Student: What surface does this minibinder cover on its target, an archaeal HD/PDEase domain-containing protein?

The target sequence: MSDKVPSEEECMELLKRYNVPENIVEHSIKVKEVALKIARALKEKGVNVDEKLIVAASLLHDLDKAETVGENINMHGKKASEELKKLGMPTVAEIVRKHVLEAILNGELKTLEEKIVYYADKRVLGSKVVSLKERFDYLKERYGLKNKEVKKNIEKSYPKVVELEKELLGWTQEKLL

The starting binder: MDYLFDQMSLEQRRNFAEQMAEFLGEEDAELLRRLADMPPGAASEEENEFLMDAFNDFDFLTQ

Tutor: It covers a mostly helical surface, where nonpolar patches and basic side chains surround a cluster of histidines and aspartates. The structures and effects on binding all come from computation, so treat them as plausible estimates rather than measurements.

Student: Call the best binder so far the parent sequence. What does the mutation M1R do to it?

Tutor: No real change is expected. In the binder's opening loop, M1 rests against target E22, while arginine only grazes target E22 and E26, forming no salt bridge.

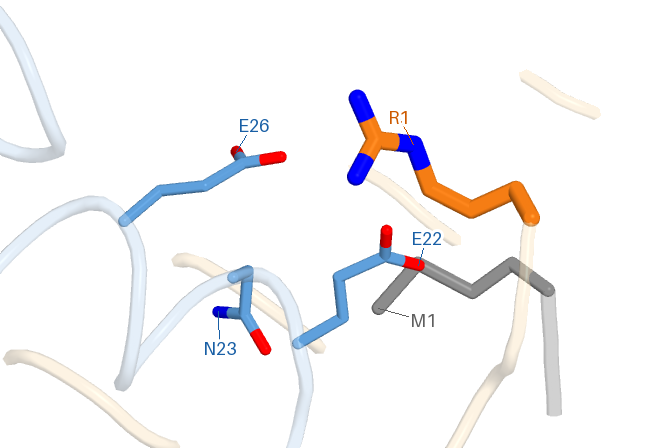
M1R near target E22, N23 and E26, with the old side chain gray, the new one orange and target residues blue. Dashes in these pictures mark polar contacts in a single prediction; the text counts only contacts that most of the models share.

Student: What about F23H+D59E, in helices 1 and 3?

Tutor: The pair is predicted to be neutral. H23 trades packing on target N147 and V150 for a hydrogen bond to N147. E59 keeps the salt bridge to target K65, and its hydrogen bond moves from target H76 to H99.

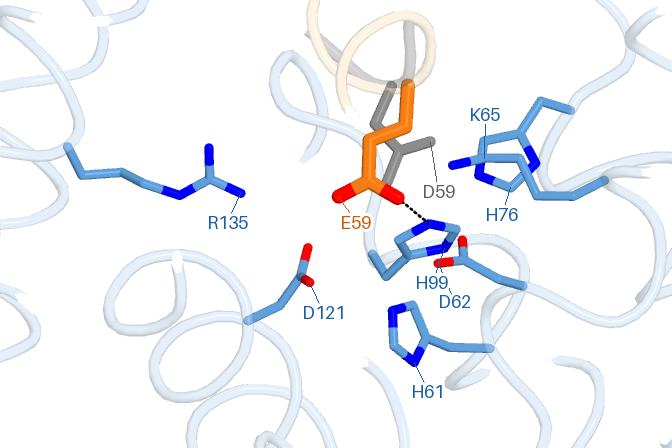
D59E among target D62, K65, H76, H99 and D121.

Student: And D59H?

Tutor: That is expected to hurt. D59 pairs with target K65 and hydrogen-bonds to target H76, despite the target's acidic D62 and D121 nearby. Histidine cannot be placed reliably, so blaming the lost charge is an inference.

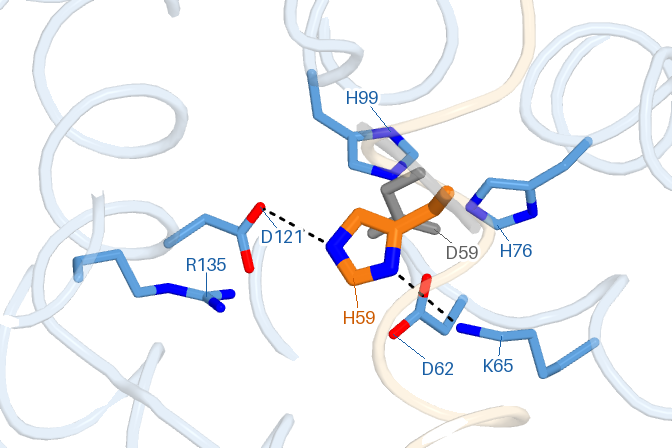
D59H with target D62, K65, H76 and H99.

Student: How does F16L fare, in helix 1?

Tutor: It should hurt. The ring spans target V69 and I73, whereas leucine reaches only V69, probably leaving this nonpolar patch less well covered.

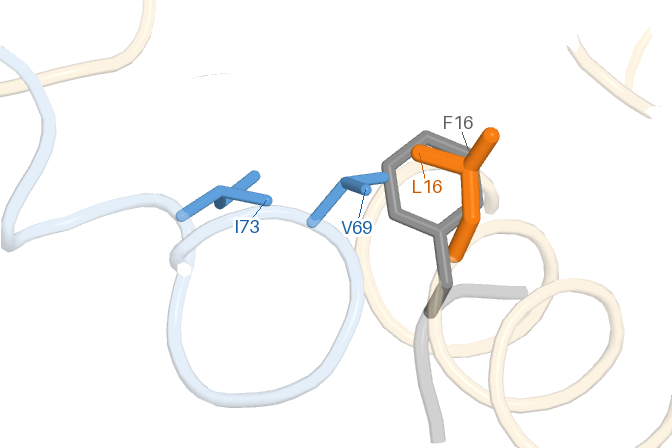
F16L beside target V69 and I73.

Student: What happens with D59L?

Tutor: This one is expected to hurt badly. Leucine has no dependable modelled position and cannot make aspartate's polar bonds. With glutamate tolerated and histidine unfavorable, the site appears to want a carboxylate.

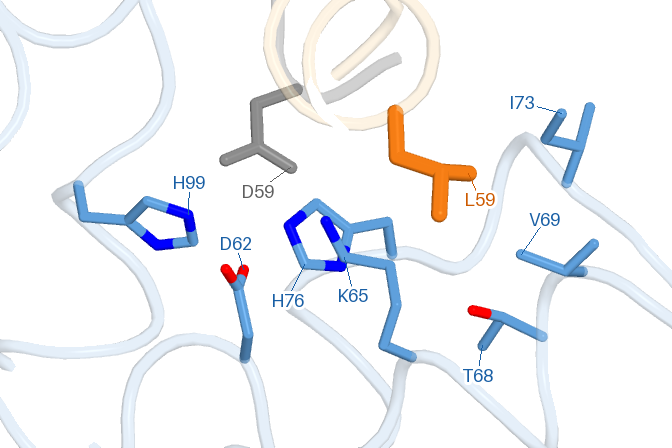
D59L with target D62, K65, H76 and H99.

Student: And A21D+F60M, in helices 1 and 3?

Tutor: The prediction is essentially unchanged. A21 hardly reaches target K146, while D21 forms a salt bridge with it. M60 retains target L101, K122 and L139 but loses R135. A gain and a loss may cancel, or both may matter little.

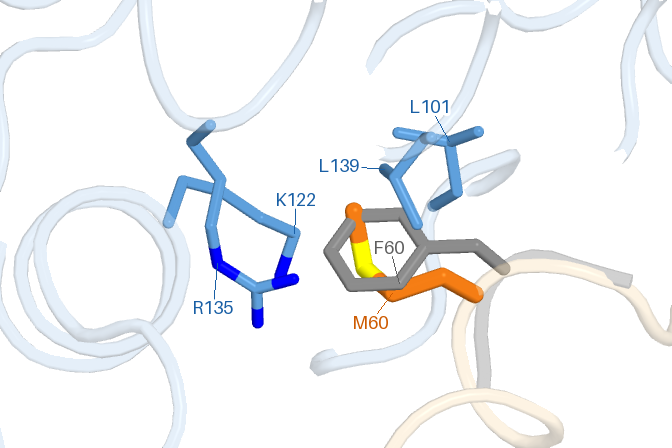
F60M against target L101, K122, R135 and L139.

Student: Does M52S, in helix 3, matter?

Tutor: It is expected neither to help nor to hurt. Serine still touches target N23, as methionine does, and adds a hydrogen bond to it without evident benefit.

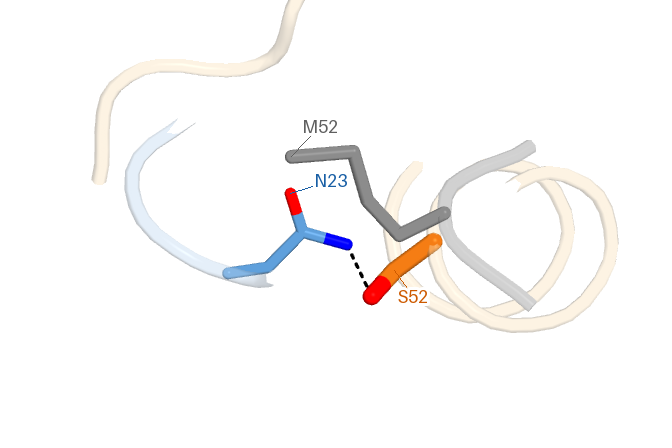
M52S beside target N23.

Student: What about Q7H, in the opening loop?

Tutor: Predicted binding holds steady. Glutamine's hydrogen bond to target N19 disappears and histidine finds no lasting partner, although binder D28 gains a salt bridge to target R142.

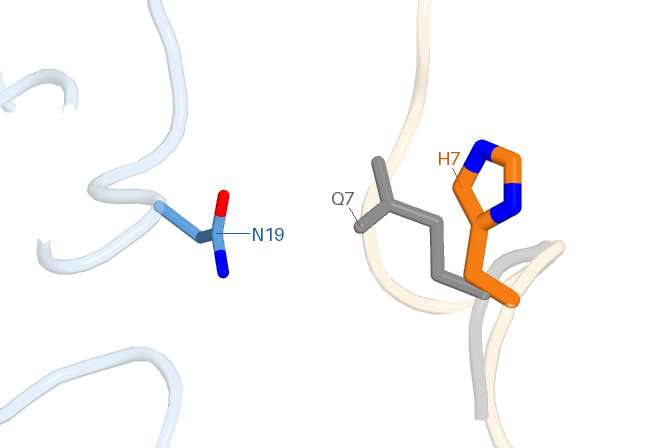
Q7H near target N19.

Student: And F60W?

Tutor: It should make little difference. Tryptophan keeps the contacts with target L101, K122, R135 and L139 and also reaches F136. The pocket seems to accept extra bulk without rewarding it.

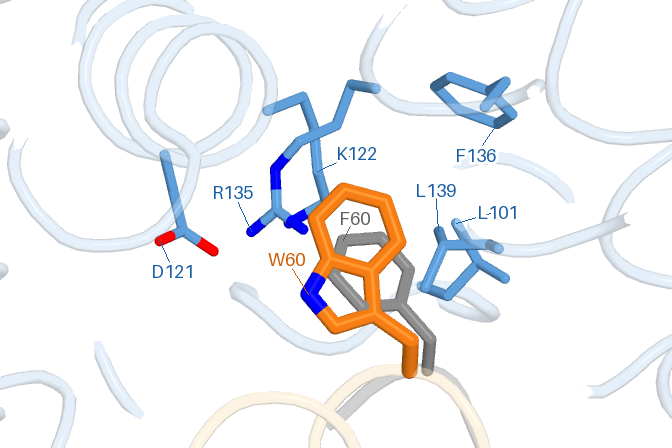
F60W among target L101, K122, R135, F136 and L139.

Student: What does F55I do, in helix 3?

Tutor: It is expected to help, and this design becomes the parent sequence. Isoleucine preserves the backbone hydrogen bond to target K65 and the contact with target V69, and now also packs against K65. Its branched shape may fit lysine's nonpolar stem better than a flat ring does.

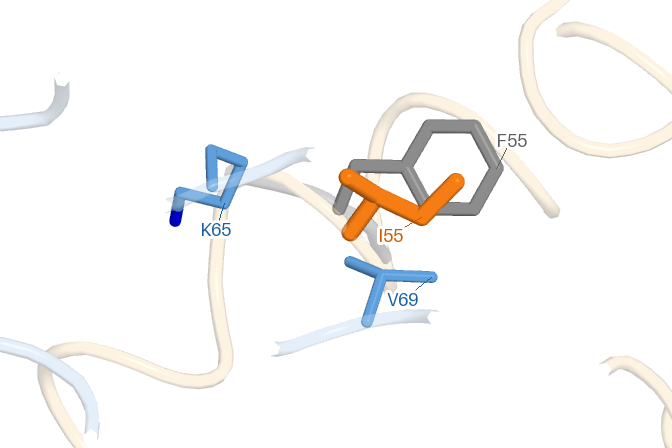
F55I against target K65 and V69.

Student: How about M8G, in the opening loop?

Tutor: The prediction is that it hurts. Methionine lies against target V69, and glycine has no side chain to replace it. Binder L4 also loses target P21 and A66, suggesting that a more flexible loop shifts.

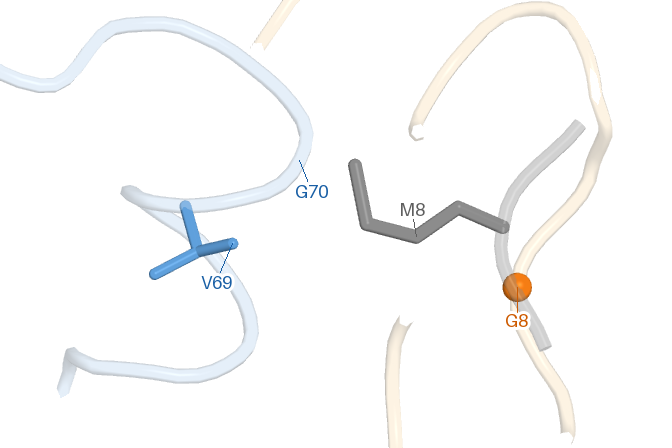
M8G near target V69 and G70.

Student: And M52Q?

Tutor: No appreciable effect is predicted. Glutamine sits against target N23 just as methionine and serine do, so this position looks permissive.

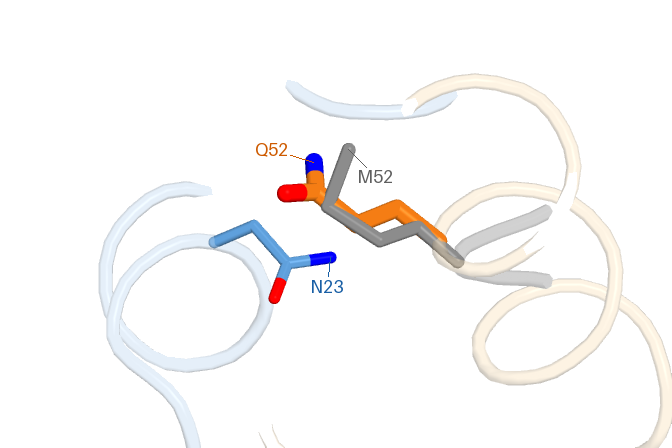
M52Q beside target N23.

Student: What comes of A54L+F58I, both in helix 3?

Tutor: Together they are expected to help, and both join the parent sequence. A54 only brushes target Y143, whereas leucine packs against it. I58 keeps target K65, I73 and H76 while giving up V69. Better nonpolar fit is plausible, but neither mutation can be credited alone.

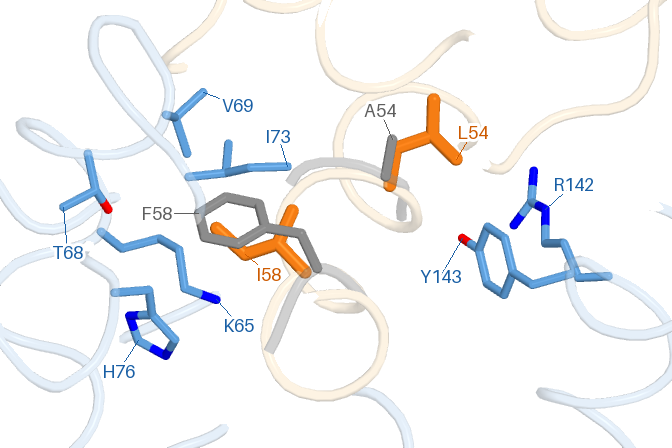
A54L+F58I with target K65, V69, I73, H76, R142 and Y143.

Student: What about F23H on its own?

Tutor: It should leave binding about the same. Histidine hydrogen-bonds to target N147, where phenylalanine simply packs, and here it stays against target V150. Either ring seems acceptable.

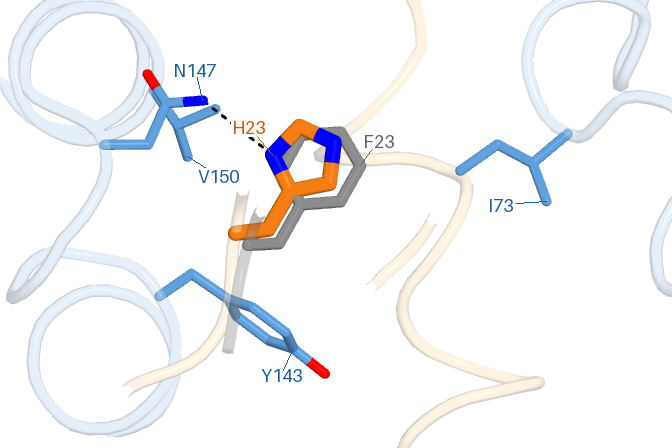
F23H near target Y143, N147 and V150.

Student: And Q7E+Q19Y?

Tutor: This design is expected to hurt. E7 loses the hydrogen bond to target N19. In helix 1, Y19 still touches target I73, but exchanges glutamine's bonds to the backbone of target E71 and I73 for one to N74. Binder N15 also lets go of target E71. Those backbone bonds may matter, though the two mutations' effects cannot be separated.

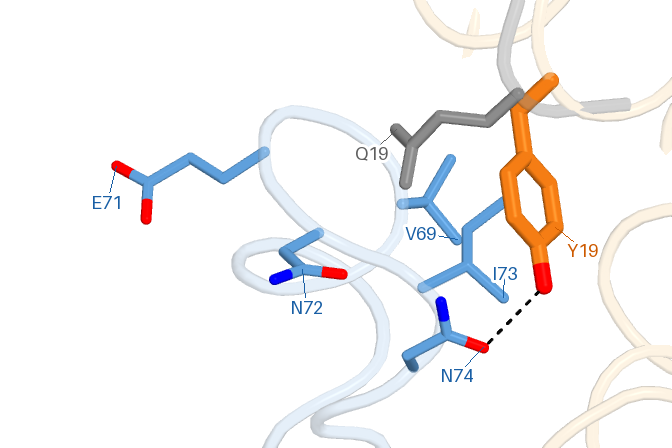
Q19Y beside target E71, I73 and N74.

Student: How does I55V+N56Q fare, in helix 3?

Tutor: It comes out level in the predictions. Valine maintains isoleucine's contacts with target K65 and V69. Q56 leaves target I24 for H27 and hydrogen-bonds to the backbone of target G126. The parent sequence keeps I55 and N56.

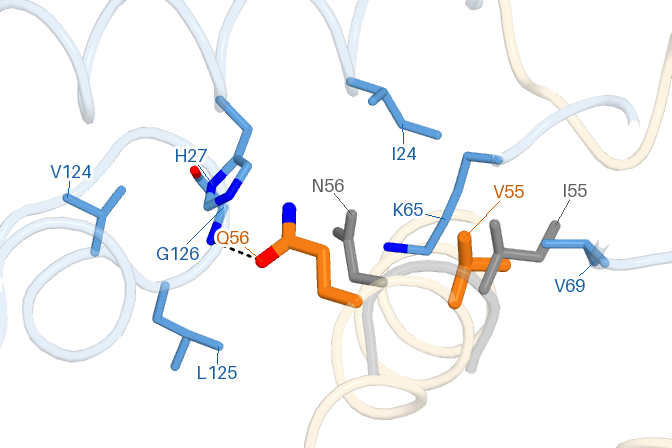
I55V+N56Q with target I24, H27, K65, V69 and G126.

Student: And N56D?

Tutor: That should help, and it enters the parent sequence. Aspartate gives up target I24 and bonds to the backbone of target G126, despite the like charge of target D62 nearby. Q56 makes that bond without a gain, so the bond alone is an incomplete explanation. The charge or shorter side chain may contribute, as may binder M1 settling against target E22, N23 and E26.

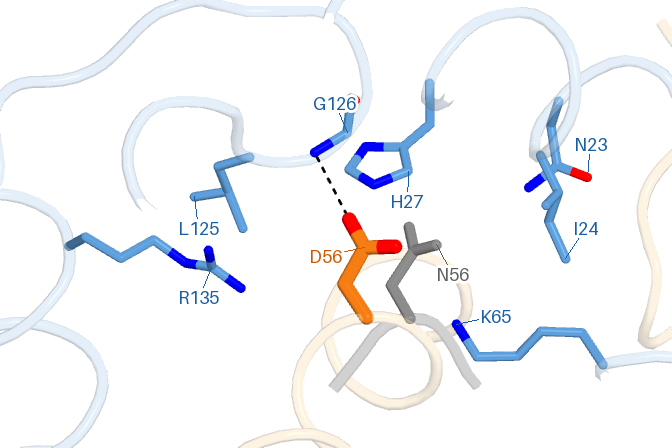
N56D among target I24, H27, K65 and G126.

Student: What does F50A do, in helix 3?

Tutor: It is predicted to hurt a great deal. The ring lies against target R142, a favorable arrangement for an aromatic and an arginine, and alanine cannot reach. Binder D2 and L4 lose contacts too, so F50 may also support the binder's shape.

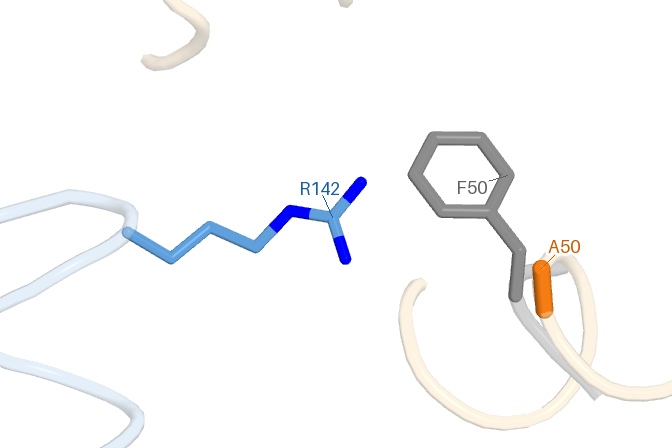
F50A beside target R142.

Student: And Q7R?

Tutor: Expect it to hurt. Arginine retains the hydrogen bond to the backbone of target N19 but loses the packing on target P21 that Q7 has in this parent sequence. Binder M1 and D2 also lose contacts with target E22, hinting at a displaced loop.

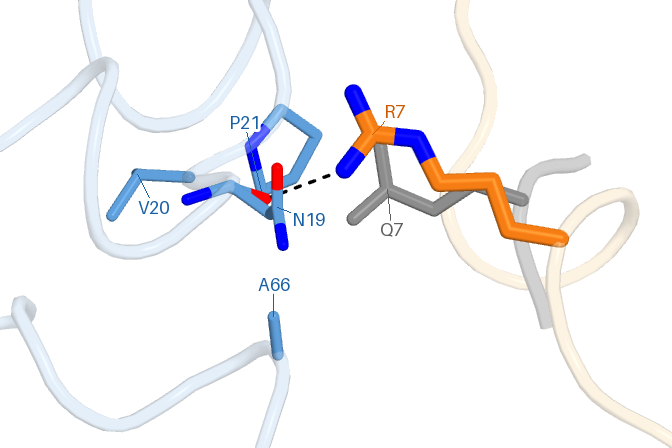
Q7R near target N19, V20, P21 and A66.

Student: Which design is best overall?

Tutor: The one carrying A54L+F55I+N56D+F58I. It is predicted to bind far better than the starting design, and its interface is modelled with confidence.

Its sequence: MDYLFDQMSLEQRRNFAEQMAEFLGEEDAELLRRLADMPPGAASEEENEFLMDLIDDIDFLTQ

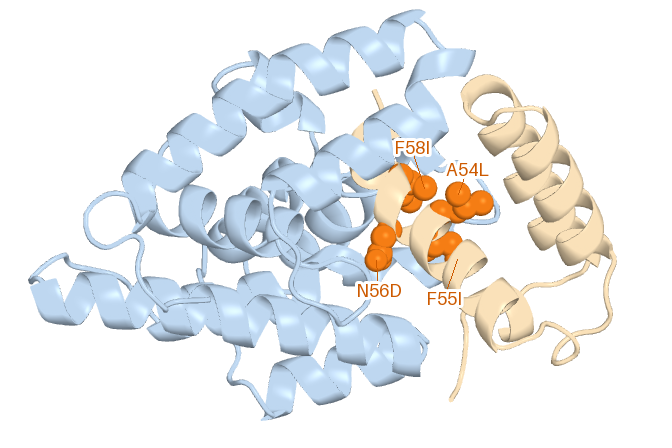
The final complex, with the target pale blue, the binder pale orange and side chains that differ from the start as orange spheres.

Student: So what does this target want from a binder?

Tutor: The predictions favor an interface centered on helix 3, with aliphatic side chains at binder positions 54, 55 and 58. In the final model, L54 lies against target R142, I55 against target K65 and V69, and I58 against target K65, I73 and H76. They also favor aspartate at 56, facing the backbone of target G126, and a carboxylate at 59, which ends up bonded to target H76 and H99. Nearby target acids do not rule out either.

Around that core, they favor keeping the aromatic F50 on target R142, F16 across target V69 and I73, M8 on target V69, and probably the glutamines at 7 and 19. Binder positions 23, 52 and 60 tolerate the alternatives tried. The changes to avoid are histidine or leucine at 59, smaller side chains at 8, 16 or 50, and arginine at 7, with D59L and F50A expected to hurt most.